The starting design was an antibody Fv modelled against a CAP domain-containing protein from Myxococcota. All structures and binding outcomes described here were computed, and none was measured experimentally.

Target: MRSYALITAAALFSLSSTACGSDSDDGAESSGGAVSTSASALCVDLINKHRASIMLPPYQRWEDAEVCSSEQAEADAASGSPHGAFSQCGESAQNECPGWAGKPEEMIEGCLQMMWDEGPGEDFSKHGHFINMSSTEYTMAACGFFETDDGQVWSIQNFK

Starting design: VH: EVQLVESGGGLVKPGGSLRLSCAASGFTFSKYFMHWVRQTPEKRLEWVATINGKGDYTYFPDSVKGRFTISRDNAKNSLYLQMNSLRAEDTAVYYCARAGELYGVPLPGVFAVWGQGTTVTVSS VL: DIVMTQTPLSLSVTPGQPASISCKSSQRLGENPSSTFLNWYLQKPGQSPQLLIYYVSNRFSGVPDRFSGSGSGTDFTLKISRVEAEDVGVYYCMQGQDGTITFGGGTKVEIK

Backbone model:
């Protein structure tokens, strides 16, 4: 099993105008902190835009793991431990956006861009997010989200 | 040792067709993205086609899209370029190139290994 | 298509002196050099091209440390700190951002 990814630097987006989000997302499947399937679809689309920029085939959206991935994000937000619930959804690798400001659809673009900007390299602790997003070993990705009571978002990206 | 050997070049009239081959050895062929890159008589380098390791994704510039097809046979360690509706501007040395890989990270557009080239001349 | 413009077109260098080659893209290639798909190749006389630098600044295996790459946005540079006779040939930059690949027109480096 490949080592899963690193903690992304927290909460650099202090866009307080969007901090207290309503759950106005299309196709919301749950309330109480879990997030709609529209954000999960956007997340995979954004990952695949990055992959396409270097001629990589798209990951298939792994819908069956999206609820589980959101539950991982909730557990990690509660414990304060990124990757604390790793391996519970059948994933081979994981990236995580811990405690970001904004709504899921707003924060995910910035978080994924920061992960991609790690670029290629041998040191997994420095490049692990890029390695997971650019893999030719995985074929599927699932994104989950959890909004905390204080308006932060935790997001999990699971790969297999 | 890693080796790429192109073949199938020659003289062909405009509107004609030609099939290039690239024999690969010294590495696990199916693992790597493969490319065709051509060099014009003016020494410009032009990307022609890319195919992923499985062979189920292909990429082309607009200049050859619809006229050229890239394929691979992983059992024979061979890469192919089918060129149809050839034009004078397709005259070039055609190189087969293998993608790079750095510490398990794919670098599909990094042309790390190149063959010696095969010459295609399109002339009446 | 993203046009890659190299300057100078040719460069005549005294052995042991530095050389600098510029590559400019017609549009921005990325936010960060570490994730910018910009490579450099050398074609020595009578040979196939060979990879020197990938992702702006990473030297390929076996490339001497006198070669270095830098840049961001639209402006990229290859530097040779001390040119040697074996460095003669044509240098090409290449971008592969957003699923299309284009090369610069080349810079010929000669020893005078």

Residues are numbered sequentially along each chain, and binder residues are marked VH or VL. On the target's Ser53–Pro58 stretch, Met55 was surrounded by VH Trp47, Thr50 and Tyr59 and by VL Ile101, while VH Tyr57 lay against the target's two prolines. Elsewhere, CDR-L1 met target Trp116 and Asp117, and CDR-H3 reached target Pro120, Glu122, Phe130, Ile131 and Thr136.

## VL Ser34→Gly

VL Ser34→Gly, in CDR-L1, seemed to leave predicted affinity intact. The serine had hydrogen-bonded to the backbone of target Asp117, whereas glycine only grazed target Gly119 and Pro120. That bond appeared dispensable, and the starting sequence remained the working design.

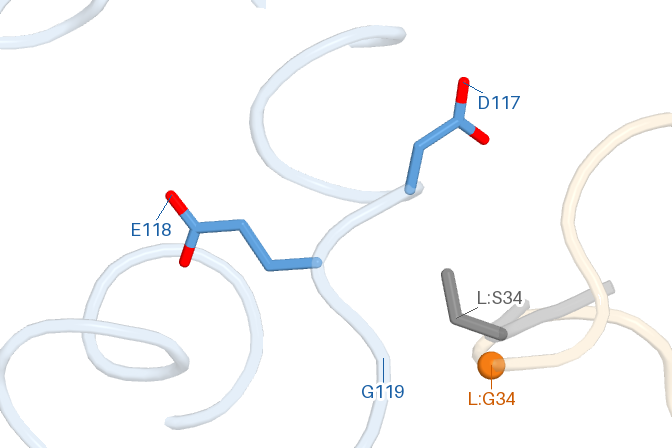
VL Ser34→Gly beside target Asp117, Glu118 and Gly119, with the old side chain in gray, the new residue in orange and target residues in blue. Here and below, any dashes link polar atoms that lie close in one sampled model; a bond that most other predictions lack is treated as absent in the text.

## VH Tyr57→Phe

The VH Tyr57→Phe variant, modelled with the target, was seemingly no different as a binder and was not kept. Both rings at this CDR-H2 position rested on target Pro57 and Pro58, suggesting that the hydroxyl added little. A backbone hydrogen bond also appeared between VL Gly99 and target Ser53.

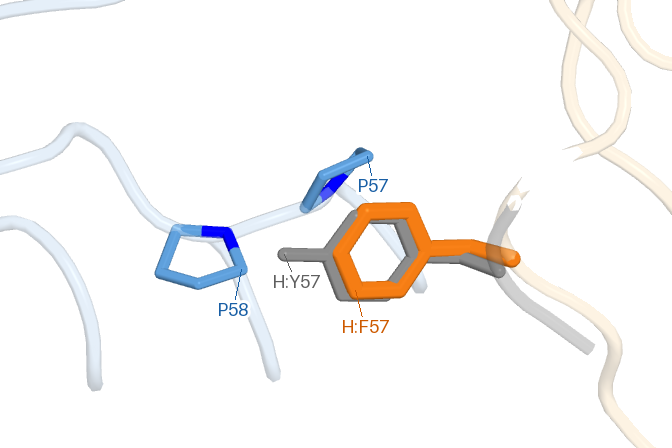
VH Tyr57→Phe beside target Pro57 and Pro58.

## VH Tyr57→Leu

For VH Tyr57→Leu, predicted binding was lower, and tyrosine stayed. Leucine retained target Pro57 but lost Pro58. Aromatic faces stack well on proline rings, and a branched aliphatic side chain probably could not cover both.

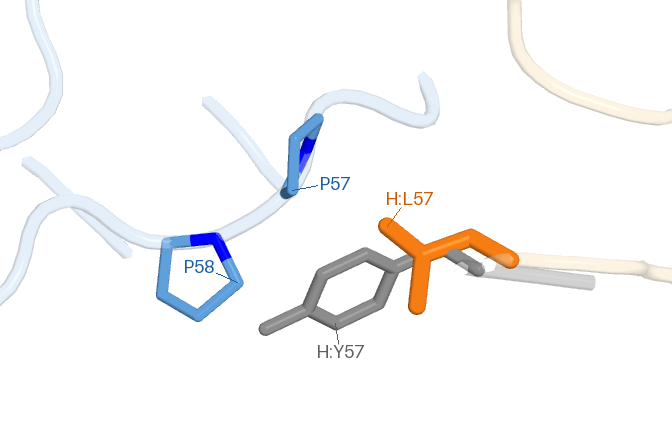
VH Tyr57→Leu with target Pro57 and Pro58.

## VL Ser35→Gly

Against the working design, VL Ser35→Gly was predicted to give a poorer binder and was dropped. This CDR-L1 serine had touched target Trp116 and Asp117 and hydrogen-bonded to the latter, while glycine made no lasting contact. VH Val105, Leu107 and Pro108 also lost target Ile131, Pro120 and Leu56, respectively, although VH Pro108 gained target Met55 and VL Pro33 gained target Asp117. Removing the side chain may have loosened the loop and shifted how the Fv sat.

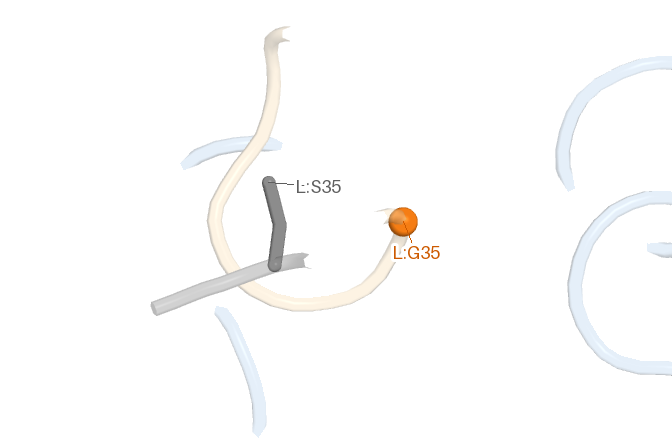
VL Ser35→Gly, with the previous binder overlaid on the new pose and no target residue near enough to draw.

## VL Ser34→Pro

VL Ser34→Pro seemed to preserve predicted affinity and was not adopted. Proline replaced the hydrogen bond with packing along target Asp117, Glu118 and Gly119. VH Leu107 lost target Pro120, and VL Ser35 lost both its packing and its hydrogen bond with target Asp117. Loss of that bond alone was therefore unlikely to explain the result for VL Ser35→Gly.

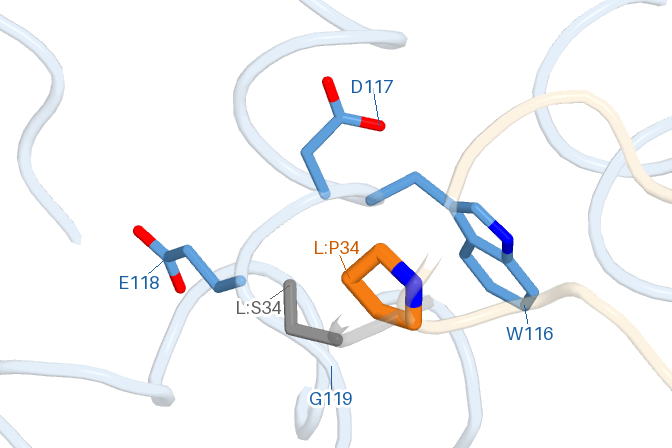
VL Ser34→Pro alongside target Trp116 through Gly119.

## VH Pro106→Tyr and VL Ser35→Lys

The variant combining VH Pro106→Tyr and VL Ser35→Lys was modelled as a weaker binder and set aside. The CDR-H3 proline had rested on target Thr136, and the serine on target Trp116 and Asp117. The new complex could not be placed reliably, so its contacts offered no explanation. Either larger side chain might have crowded the interface, but their effects were not separated.

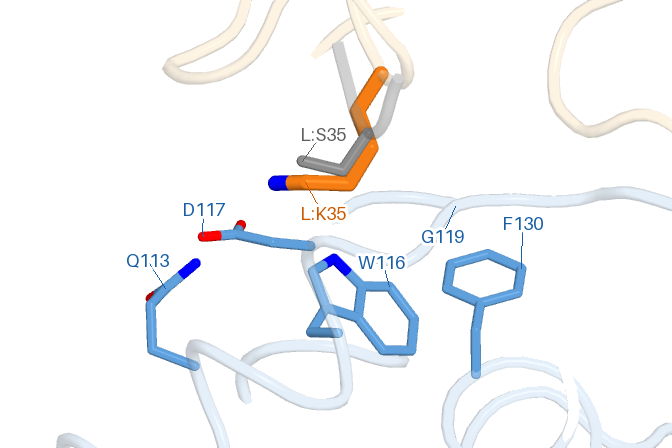
VL Ser35→Lys with target Gln113, Trp116, Asp117, Gly119 and Phe130.

## VH Tyr57→Ser

For VH Tyr57→Ser, computed binding was lower, and the working design was unchanged. No dependable pose emerged, but serine was presumably too small to cover target Pro57 and Pro58 as tyrosine had. Together with the phenylalanine and leucine variants, this pointed to a preference for an aromatic ring.

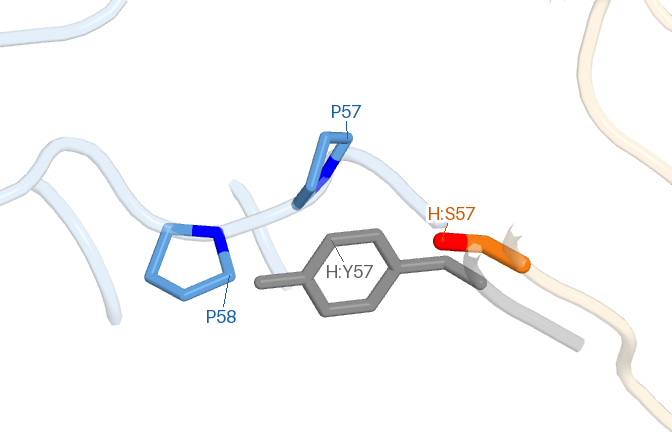
VH Tyr57→Ser with target Pro57 and Pro58.

## VH Tyr103→Phe

Against the working design, VH Tyr103→Phe was predicted to leave binding about the same and was not retained. The CDR-H3 tyrosine had lain against target Glu122, which phenylalanine only brushed. Neither the hydroxyl nor the closer contact seemed important.

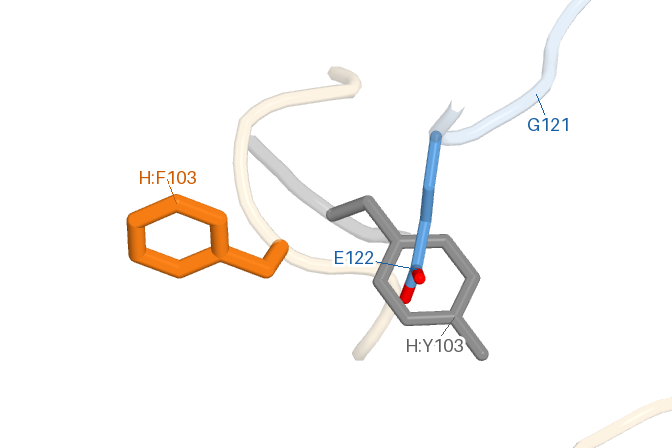
VH Tyr103→Phe near target Gly121 and Glu122.

## VH Val105→Ile

VH Val105→Ile, also in CDR-H3, seemed not to alter predicted affinity, so valine stayed. Valine had contacted target Phe130 and Ile131, whereas isoleucine met only Ile131. This hydrophobic patch apparently accepted either branched side chain without rewarding the extra carbon.

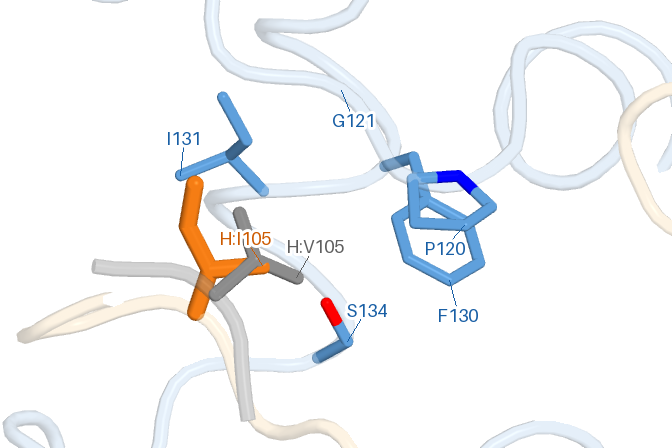
VH Val105→Ile among target Pro120, Gly121, Phe130, Ile131 and Ser134.

## VH Gly104→Leu and VL Gly99→Lys

The variant with VH Gly104→Leu and VL Gly99→Lys, modelled in complex, bound much as before and was not carried forward. In CDR-H3, leucine skimmed target Ile131, where glycine had made no stable contact. In CDR-L3, lysine settled against target Ala52, replacing faint contacts with Ala52, Ser53 and Met55. VH Phe33 also gained target Met55, but these additions brought no evident net benefit.

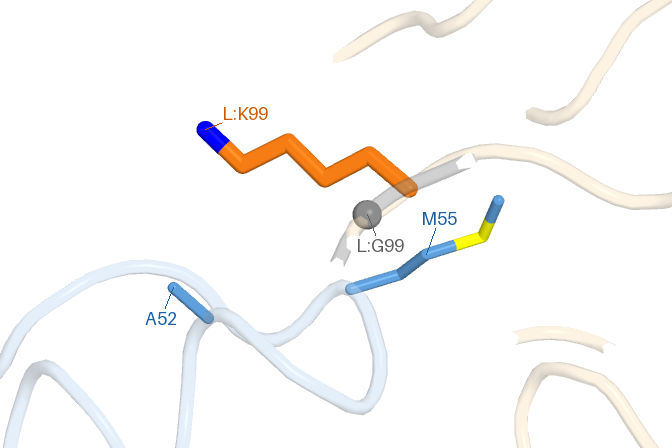
VL Gly99→Lys beside target Ala52 and Met55.

## VH Tyr103→Lys and VL Ser34→Val

For VH Tyr103→Lys with VL Ser34→Val, predicted binding was steady, and neither change was kept. Lysine maintained contact with target Glu122 and added a salt bridge to it. Valine gave up the bond to the target Asp117 backbone and lightly touched Asp117 through Pro120. The cost of stripping water from the charges may have offset the salt bridge, or the two changes may have cancelled.

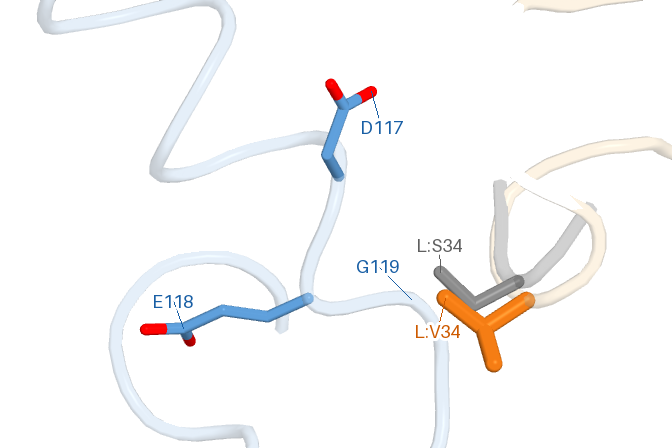
VL Ser34→Val near target Asp117, Glu118 and Gly119.

## VH Phe33→Tyr

Against the working design, VH Phe33→Tyr was predicted to give a better binder. The CDR-H1 phenylalanine had contacted target Leu56. Tyrosine instead lay against target Met55 and hydrogen-bonded to its backbone, while VH Pro108 lost target Leu56. The added hydroxyl probably helped by anchoring the ring to a polar backbone group. This variant became the working design.

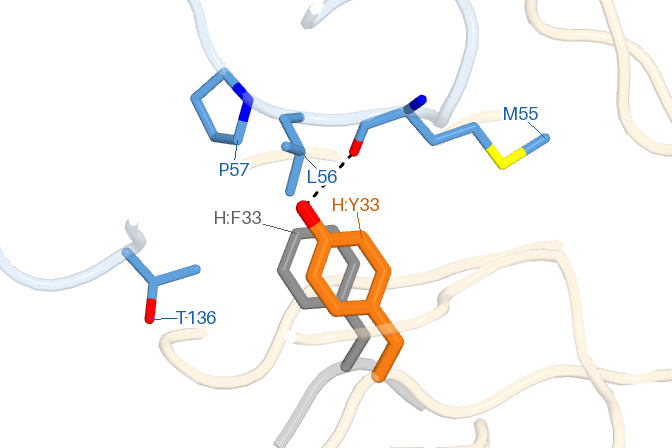
VH Phe33→Tyr with target Met55, Leu56, Pro57 and Thr136.

## VH Gly53→Gln and VL Gly96→Leu

VH Gly53→Gln and VL Gly96→Leu together seemed to enhance predicted affinity. In CDR-H2, glutamine hydrogen-bonded to target Thr136 from a position that had lacked a steady contact. In CDR-L3, glycine had scarcely reached target Ser53, whereas leucine fitted against the hydrophobic target residues Ile54 and Met55. VL Glu31 also gained contact with target Gln113, and VL Asn32 a hydrogen bond to target Asp117. Both new side chains plausibly filled unused space, though neither could be credited alone. Both joined VH Tyr33 in the working design.

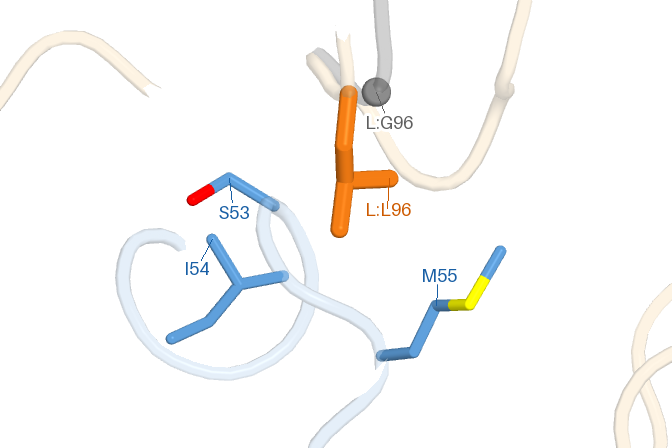
VL Gly96→Leu beside target Ser53, Ile54 and Met55.

## VL Phe37→Pro

The VL Phe37→Pro variant, modelled with the target, was seemingly a far stronger binder, and the change was kept. The CDR-L1 phenylalanine had pressed against target Ile54, which proline only grazed, so direct contacts did not explain the gain. Proline may have stiffened the loop, or removing the ring may have eased crowding near VL Leu96.

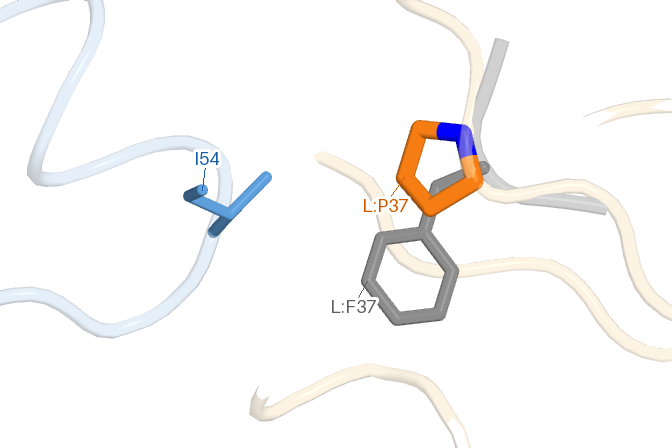
VL Phe37→Pro beside target Ile54.

## Final design and target preferences

The best design overall carried VH Phe33→Tyr, VH Gly53→Gln, VL Gly96→Leu and VL Phe37→Pro. It was predicted to bind far better than the starting design, with a confidently modelled interface.

Final design: VH: EVQLVESGGGLVKPGGSLRLSCAASGFTFSKYYMHWVRQTPEKRLEWVATINQKGDYTYFPDSVKGRFTISRDNAKNSLYLQMNSLRAEDTAVYYCARAGELYGVPLPGVFAVWGQGTTVTVSS VL: DIVMTQTPLSLSVTPGQPASISCKSSQRLGENPSSTPLNWYLQKPGQSPQLLIYYVSNRFSGVPDRFSGSGSGTDFTLKISRVEAEDVGVYYCMQLQDGTITFGGGTKVEIK

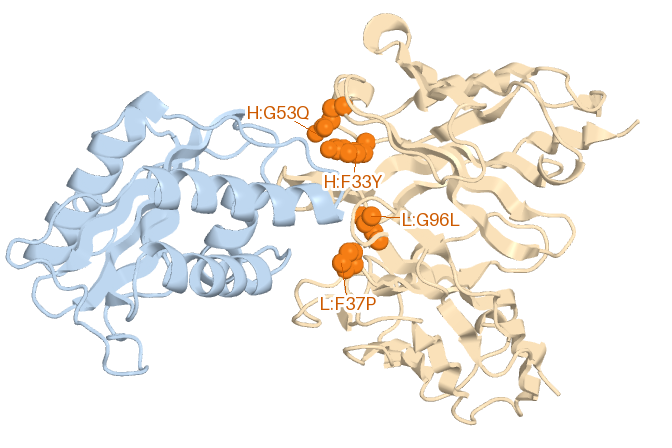
The whole final complex, with the target in pale blue, the binder in pale orange and side chains that differ from the start as orange spheres.

The predictions favored hydrophobic and aromatic side chains around target Ile54 and Met55. VH Trp47 and Thr50 and VL Leu96 and Ile101 lined this site, while tyrosines at VH 33 and 59 combined packing with hydrogen bonds to the target Met55 backbone. They also favored an aromatic ring at VH 57 over the target's proline pair, serine at VL 35 beside target Trp116 and Asp117, and proline at VL 37 in the final background. Glutamine at VH 53, reaching target Thr136, was favored jointly with VL Leu96.

VL 34 and VH 103 and 105 tolerated the substitutions tried without predicted gain. The changes to avoid, on these predictions, were a non-aromatic residue at VH 57, glycine at VL 35, and the pairing of lysine at VL 35 with tyrosine at VH 106.